A nanobody against a DUF2093 domain-containing protein

The surface covered by this nanobody consisted of a helix near the C-terminus of the target, a DUF2093 domain-containing protein from Hyphomicrobiales, and the loops beside it. All structures and effects on binding described here were computed by structure prediction, not measured.

Target sequence: MNRHEDNFNGNKAELVYGDGEYHVVRRGSYVLCTVTGERILLEDLRYWHADRQEPYVDAAAALKRELELMASK

Starting nanobody: QVQLQESGGGLVMTGGSLRLSCAVSGRVSSIDVVAWFRQAPGKEREFVSGMTPSNGTTYSADSVKDRFTISRDKTKNTVYLQMNSLKPEDTAVYYCAALRVRWNNGASVIIEGDYWGQGTQVTVSS

Predicted complex (target, then binder):
């Protein structure tokens, strides 16, 4: 998807995360990492957790989130 | 089968330092993450710091990331936690854990197995 074709360049997207895929609910160019709060361009989004609907900026953020939740359980 | 043995705990004054060691033995090639957790009296166990030995990536809880450093001796299968600027709130039993993980469809991680040491006491006095 070409980001320049969105009517709302620089707007936050709304996604629904599935197992191995995601679907766009509201068009936009980025989402926010649950762990770091950093912006993640949709073209760079590779890590998320489907049941929690949480995107992550990188593999380290994803793993840190699991470690934190593992301790609390 | 993986066995973990922590050492290096003890009594230290506020502002002091300690280095904890976690010796990992057994089928160590199956371990993806080594992490430190701690449990203070009356509290739930919490994550402190961890690392992925294969690439050296480290992870730390926000409350300790400026004061604690995790490292590894590649030749000894030993992971260290250097704790500086210790505070009374750091008083806890510190546990080393070794984790096996799987990346689900490349997007998320699942903890598939965990092994724990017996713990080492750290006490920080005023």
């Amino acid at each position: 998807m070409n980001r320049h074709e969105d009517n709302f360049n620089g707007n936050k997207a709304e996604l629904v995360y599935g197992d191995g895929e995601y679907h766009v609910v509201r068009r936009g160019s980025y989402v926010l990492c649950t762990v770091t709060g950093e912006r993640i361009l949709l073209e760079d989004l590779r890590y998320w957790h489907a049941d929690r609907q949480e995107p992550y900026v990188d593999a380290a953020a994803a793993l840190k989130r699991e470690l934190e939740l593992m301790a609390s359980k | 089968q993986v066995q973990l043995q922590e050492s290096g705990g003890g009594l230290v004054m506020t502002g002091g330092s300690l280095r904890l060691s976690c010796a990992v033995s057994g089928r160590v090639s199956s371990i993806d993450v080594v992490a430190w957790f701690r449990q203070a009296p009356g509290k739930e166990r919490e994550f402190v710091s961890g690392m992925t030995p294969s690439n050296g990536t480290t992870y730390s809880a926000d409350s300790v990331k400026d004061r604690f450093t995790i490292s590894r001796d590649k030749t000894k299968n030993t992971v260290y936690l250097q704790m500086n600027s210790l505070k009374p709130e750091d008083t806890a039993v510190y546990y080393c854990a070794a984790l096996r993980v799987r990346w689900n469809n490349g997007a998320s991680v699942i903890i598939e197995g965990d092994y724990w040491g017996q713990g080492t006491q750290v006490t920080v006095s005023s």

Residues are numbered sequentially along each chain, not by an antibody scheme. Initially, the binder's framework and CDR loops lay against target helix residues A59 to A71, while CDR3 also reached target loop residues D19, G20 and Y47 to H49. Each variant was made from the best design so far and compared with it.

1. The first variant carried A107R in CDR3, and predicted affinity improved. Arginine kept alanine's packing and backbone hydrogen bond with target W48 and added a hydrogen bond to the backbone of target R46. Its longer reach may have outweighed the loss of binder N104's bond to target D19. The substitution was kept.

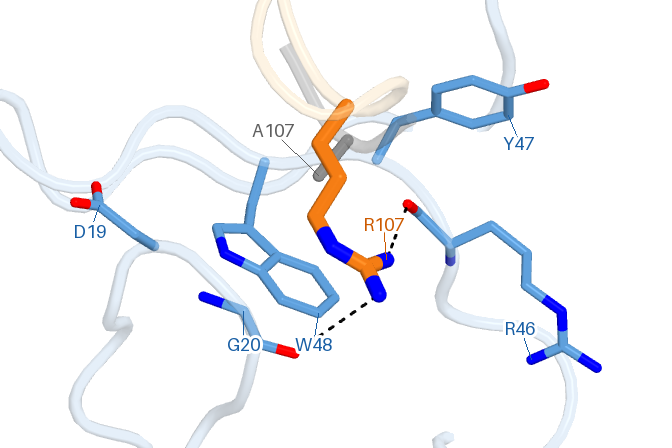
A107R near target D19, G20, R46, Y47 and W48, with the old side chain gray, the new one orange and target residues blue. Dashes in these pictures mark polar contacts in a single prediction; a bond that most other predictions lack is treated as absent in the text.

2. The computed effect of S108T and V109P, both in CDR3, was beneficial. Threonine still touched target H49 and gained a hydrogen bond to the W48 backbone. Proline added target A62 to valine's contacts with L63 and E66, and may have stiffened the loop. Both were kept, although their contributions could not be separated.

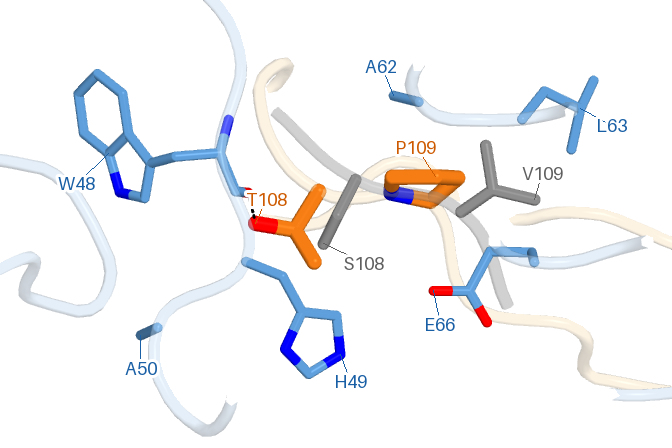
S108T and V109P near target W48, H49, A62, L63 and E66.

3. S54P in CDR2 appeared to impair binding in the model. Neither residue made steady contact with the target, and binder V33 and Y59 even gained contacts, so the interface did not explain the result. Serine stayed.

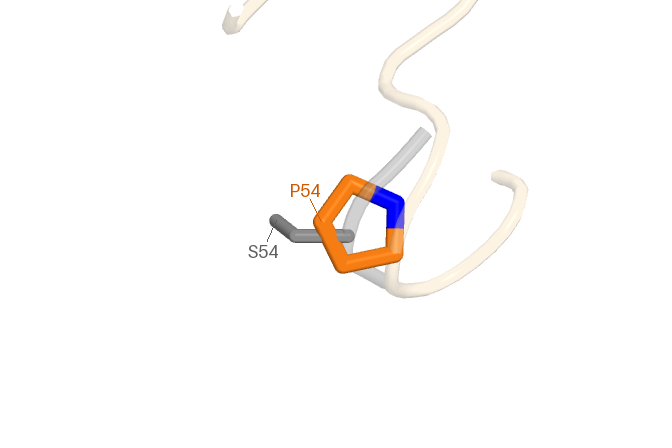
S54P, with no target residue close enough to draw.

4. Given T52I in CDR2 and R107M and P109N in CDR3, the variant was expected to fall far short of the best design so far. No reliable complex was obtained. T52 had only grazed target L63, but R107 had bonded to the target's loops and P109 had rested on its helix. Disturbing both may have unseated CDR3, though no single substitution could be blamed. All were discarded.

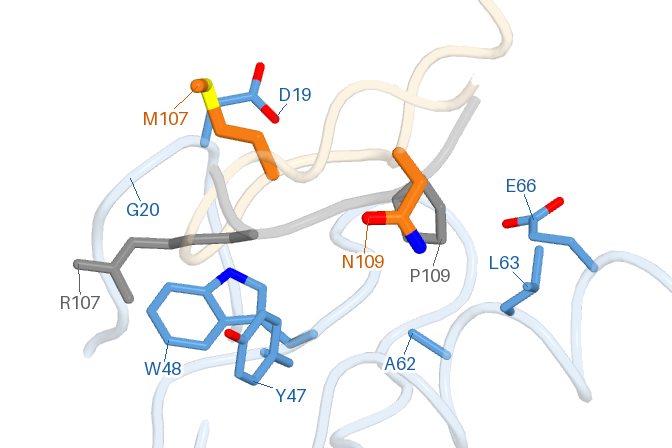
R107M and P109N near target G20, Y47, W48, A62, L63 and E66.

5. Carrying R107G, the binder was predicted to attach less firmly. Arginine had packed against target G20 and W48 and formed hydrogen bonds to the loop backbones, whereas glycine merely brushed the site. Removing the side chain probably left a gap and loosened CDR3, so arginine stayed.

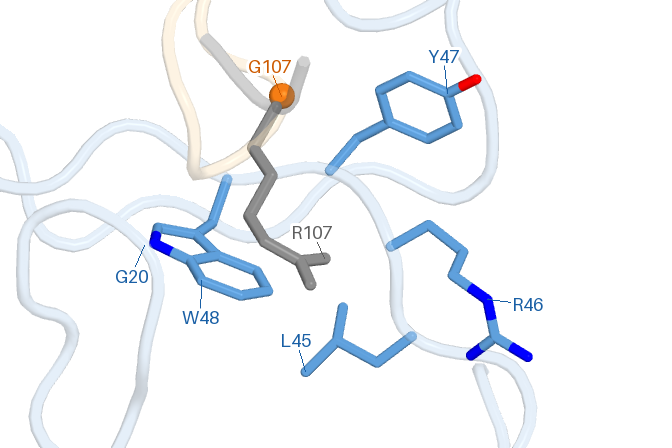
R107G near target G20, R46, Y47 and W48.

6. Against the best design so far, S29Y in CDR1 was about equivalent in predicted binding. Neither side chain engaged the target steadily, so the aromatic ring apparently had nothing to bind. It was not adopted.

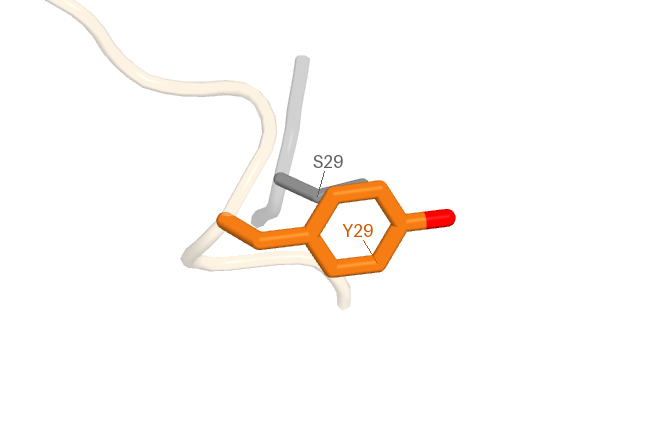
S29Y, with no target residue within drawing range.

7. With T57D and Y59R in CDR2, predicted affinity worsened greatly. Tyrosine had covered target A60, L63 and L67, but arginine lay against L67 and A71 in a shifted pose. Position 57 moved from grazing target A60 to grazing K64 and L67, and binder S60 lost its backbone hydrogen bond to K64. A charged group plausibly suited this nonpolar patch less well than a ring, but neither substitution was isolated. The pair was dropped.

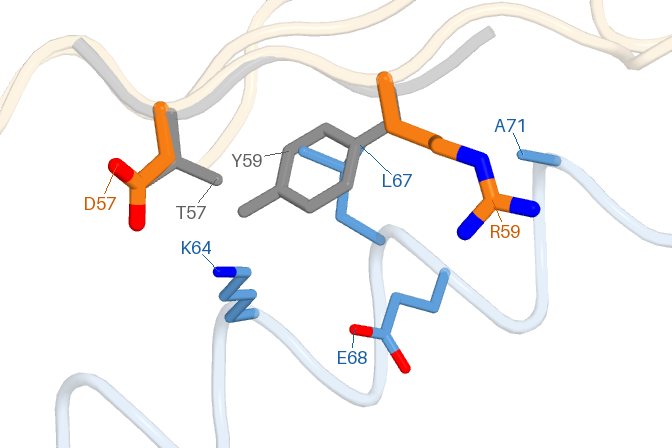
T57D and Y59R near target K64, L67, E68 and A71, with the old binder laid onto the new pose.

8. Little effect on affinity was expected from R107L. Leucine lost arginine's hydrogen bonds to the target G20 and R46 backbones, but packed against G20, Y47 and W48 and preserved the backbone bond to W48. Nonpolar packing could apparently stand in for the polar contacts. Arginine was retained.

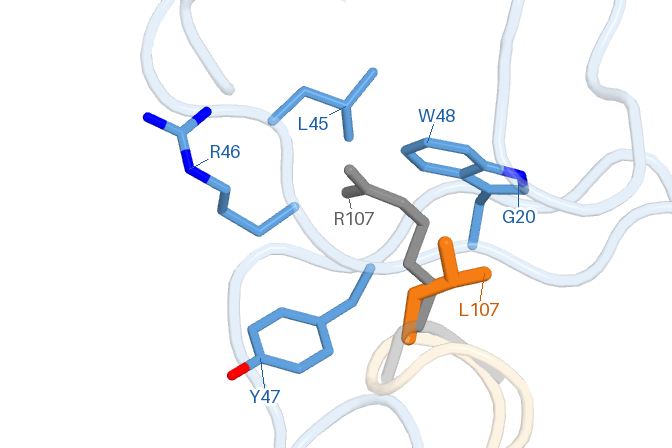
R107L near target G20, R46, Y47 and W48.

9. N104G and I111V in CDR3 appeared to weaken the modelled binding. In the best design so far, N104 was again bonded to target D19, and I111 lay against target E66 and M70. Neither smaller replacement held a steady contact. Either loss could have mattered, and both substitutions were rejected.

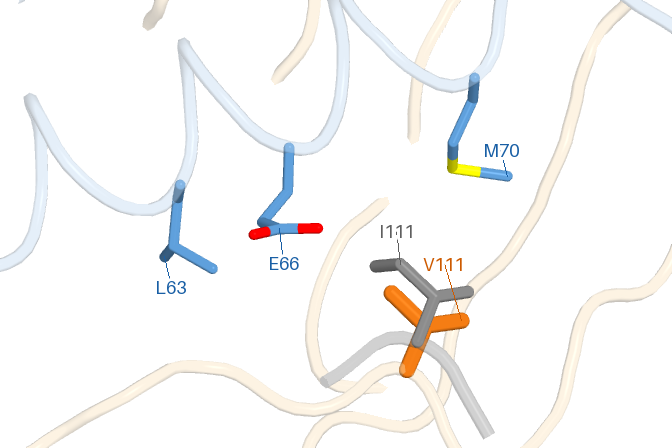
I111V near target L63, E66 and M70.

10. Given D114S in CDR3, the variant was expected roughly to equal the best design so far. Aspartate had rested against target M70, which serine only skimmed, suggesting that this contact contributed little. Aspartate stayed.

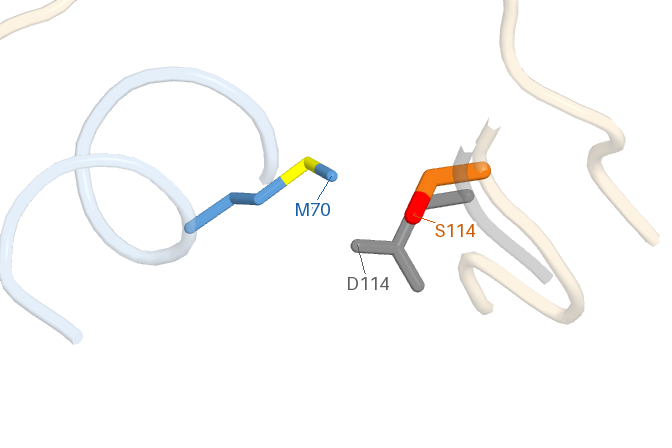
D114S beside target M70.

11. With I111Y, the nanobody was predicted to hold the target less firmly. Isoleucine had packed against target E66 and M70, whereas tyrosine made only glancing contact with E66. The larger, flat ring probably fitted poorly, and contacts gained elsewhere did not compensate. Isoleucine remained.

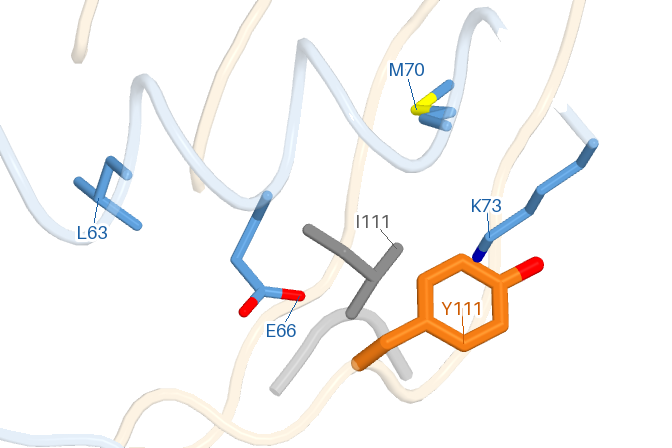
I111Y near target L63, E66, M70 and K73.

12. R107V gave stronger predicted binding than the best design so far. Valine gave up arginine's contacts with target G20 and R46, packed against Y47 and W48, and kept the backbone bond to W48. Leucine had touched the same aromatic residues without benefit, so valine's β-branch, which restricts the backbone and places bulk near it, may have made the difference. Valine was carried forward.

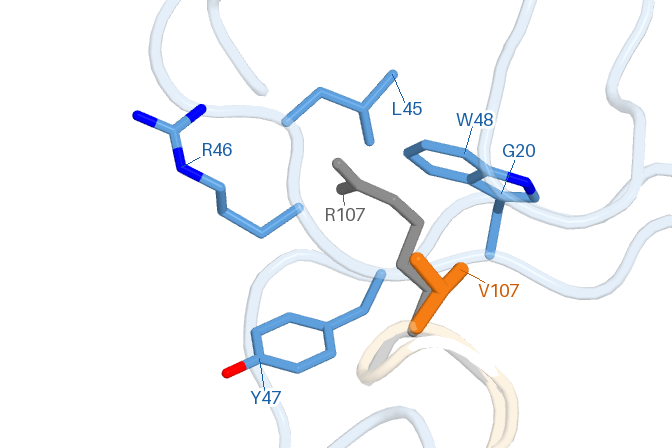
R107V near target G20, R46, Y47 and W48.

13. The next variant combined T57D in CDR2 with V107I and G113E in CDR3, and computed affinity improved. Aspartate settled against target A60, which threonine had only grazed. Isoleucine, also β-branched, added target G20 to the Y47 and W48 contacts, although the backbone bond to W48 was lost. Position 113 had no steady contact before or after. All three were kept, with none individually credited. Since T57D was tolerated here, Y59R became the likelier cause of the decline in variant 7.

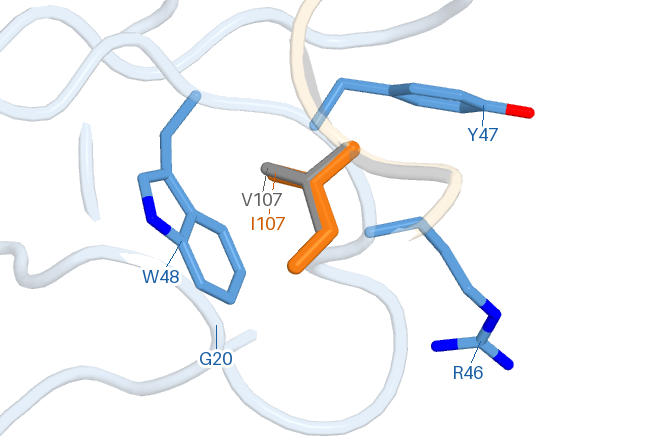
V107I near target G20, R46, Y47 and W48.

14. The predicted effect of I107L was detrimental. Leucine regained the backbone bond to target W48 but lost the packing against Y47. Because these residues are isomers, the result suggested that shape mattered more than size or that hydrogen bond. Isoleucine stayed.

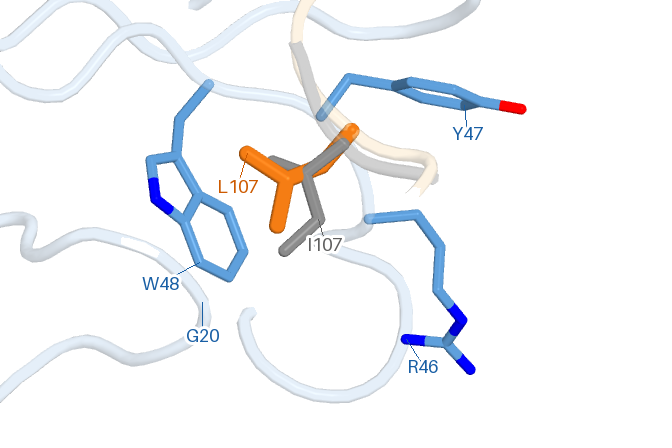
I107L near target G20, R46, Y47 and W48.

15. A35K in CDR1 with D57R in CDR2 appeared to impair predicted binding severely. Alanine had touched target L67 and aspartate target A60, but the variant gave no dependable pose. Each substitution put a long, positively charged side chain at a close nonpolar contact, so either might have been responsible. Neither was kept.

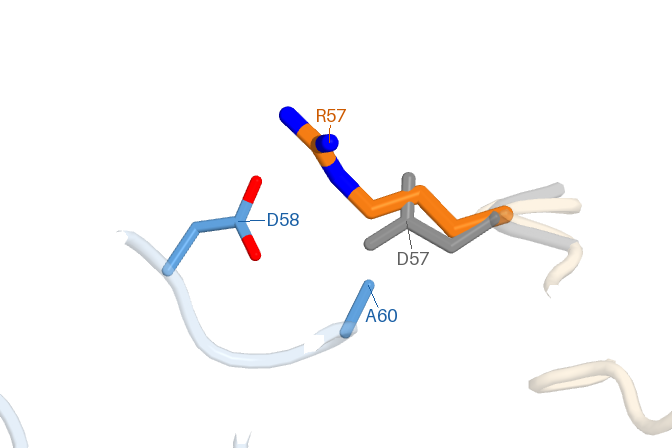
D57R near target D58 and A60, with the variant laid onto the earlier design's pose.

16. Given Y59D, the variant was expected to bind less well than the best design so far. Aspartate formed a salt bridge with target K64 but abandoned tyrosine's contacts with A60, L63 and L67. Binder W103 and P109 also lost touch with L63. An exposed ion pair apparently could not replace broad aromatic packing, and tyrosine was retained.

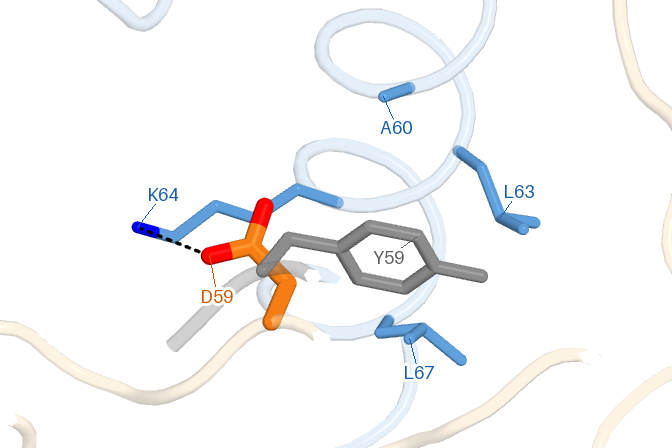
Y59D near target A60, L63, K64 and L67.

17. Carrying D114Y, the binder was predicted to attach about as firmly as before. Tyrosine lay against target M70, as aspartate had. Together with the serine result, this suggested a position tolerant of both size and charge. The substitution was not adopted.

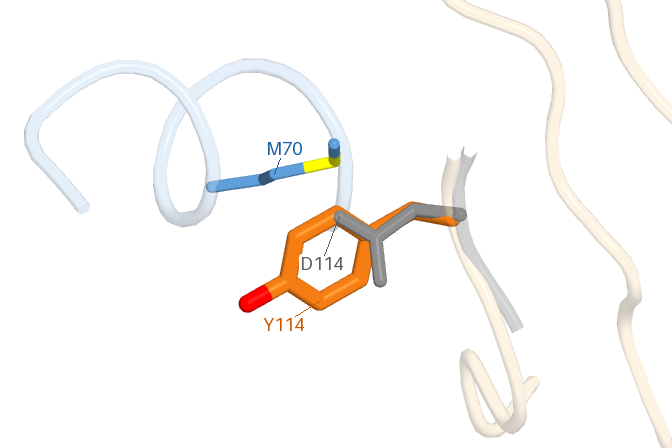
D114Y beside target M70.

18. Compared with the best design so far, A35K alone was far weaker in predicted binding, and the complex could not be modelled reliably. Alanine had sat against target L67, where lysine probably brought too much bulk and a buried charge. A35K was discarded. It could by itself account for variant 15, leaving the effect of D57R unknown.

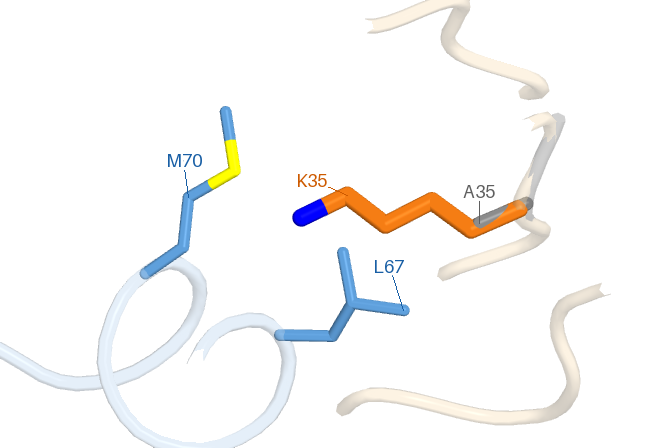
A35K near target L67 and M70, with the variant laid onto the earlier design's pose.

The best design overall was variant 13, carrying T57D, A107I, S108T, V109P and G113E relative to the start. Its predicted binding was far better than that of the starting nanobody, and its interface was modelled with confidence.

Final sequence: QVQLQESGGGLVMTGGSLRLSCAVSGRVSSIDVVAWFRQAPGKEREFVSGMTPSNGDTYSADSVKDRFTISRDKTKNTVYLQMNSLKPEDTAVYYCAALRVRWNNGITPIIEEDYWGQGTQVTVSS

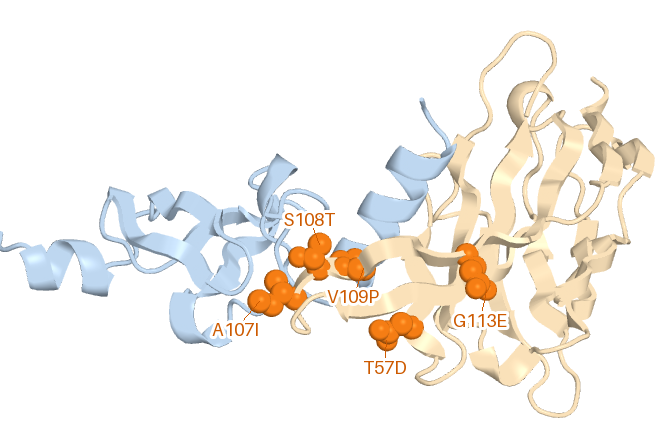
The final complex, with the target pale blue, the binder pale orange and side chains that differ from the start as orange spheres.

The predictions favored close, mostly nonpolar coverage of the target helix around L63, L67 and M70. On the binder, this meant an aromatic Y59, a small A35 and an aliphatic I111. Binder F37, F47, L99, W103 and W116 also packed against the helix, and S60 and D62 bonded to target K64, but these positions were never varied.

At the target's loops, the predictions favored a β-branched hydrophobic residue at binder position 107, against Y47 and W48, followed by the T108 and P109 pair. The best design also held target D19 through binder N104 and N105. The substitutions to avoid were lysine at 35, charged replacements for Y59, glycine or leucine in place of the β-branched residue at 107, tyrosine at 111, joint shortening of 104 and 111, and proline at 54. Those tried at 29 and 114 made little predicted difference.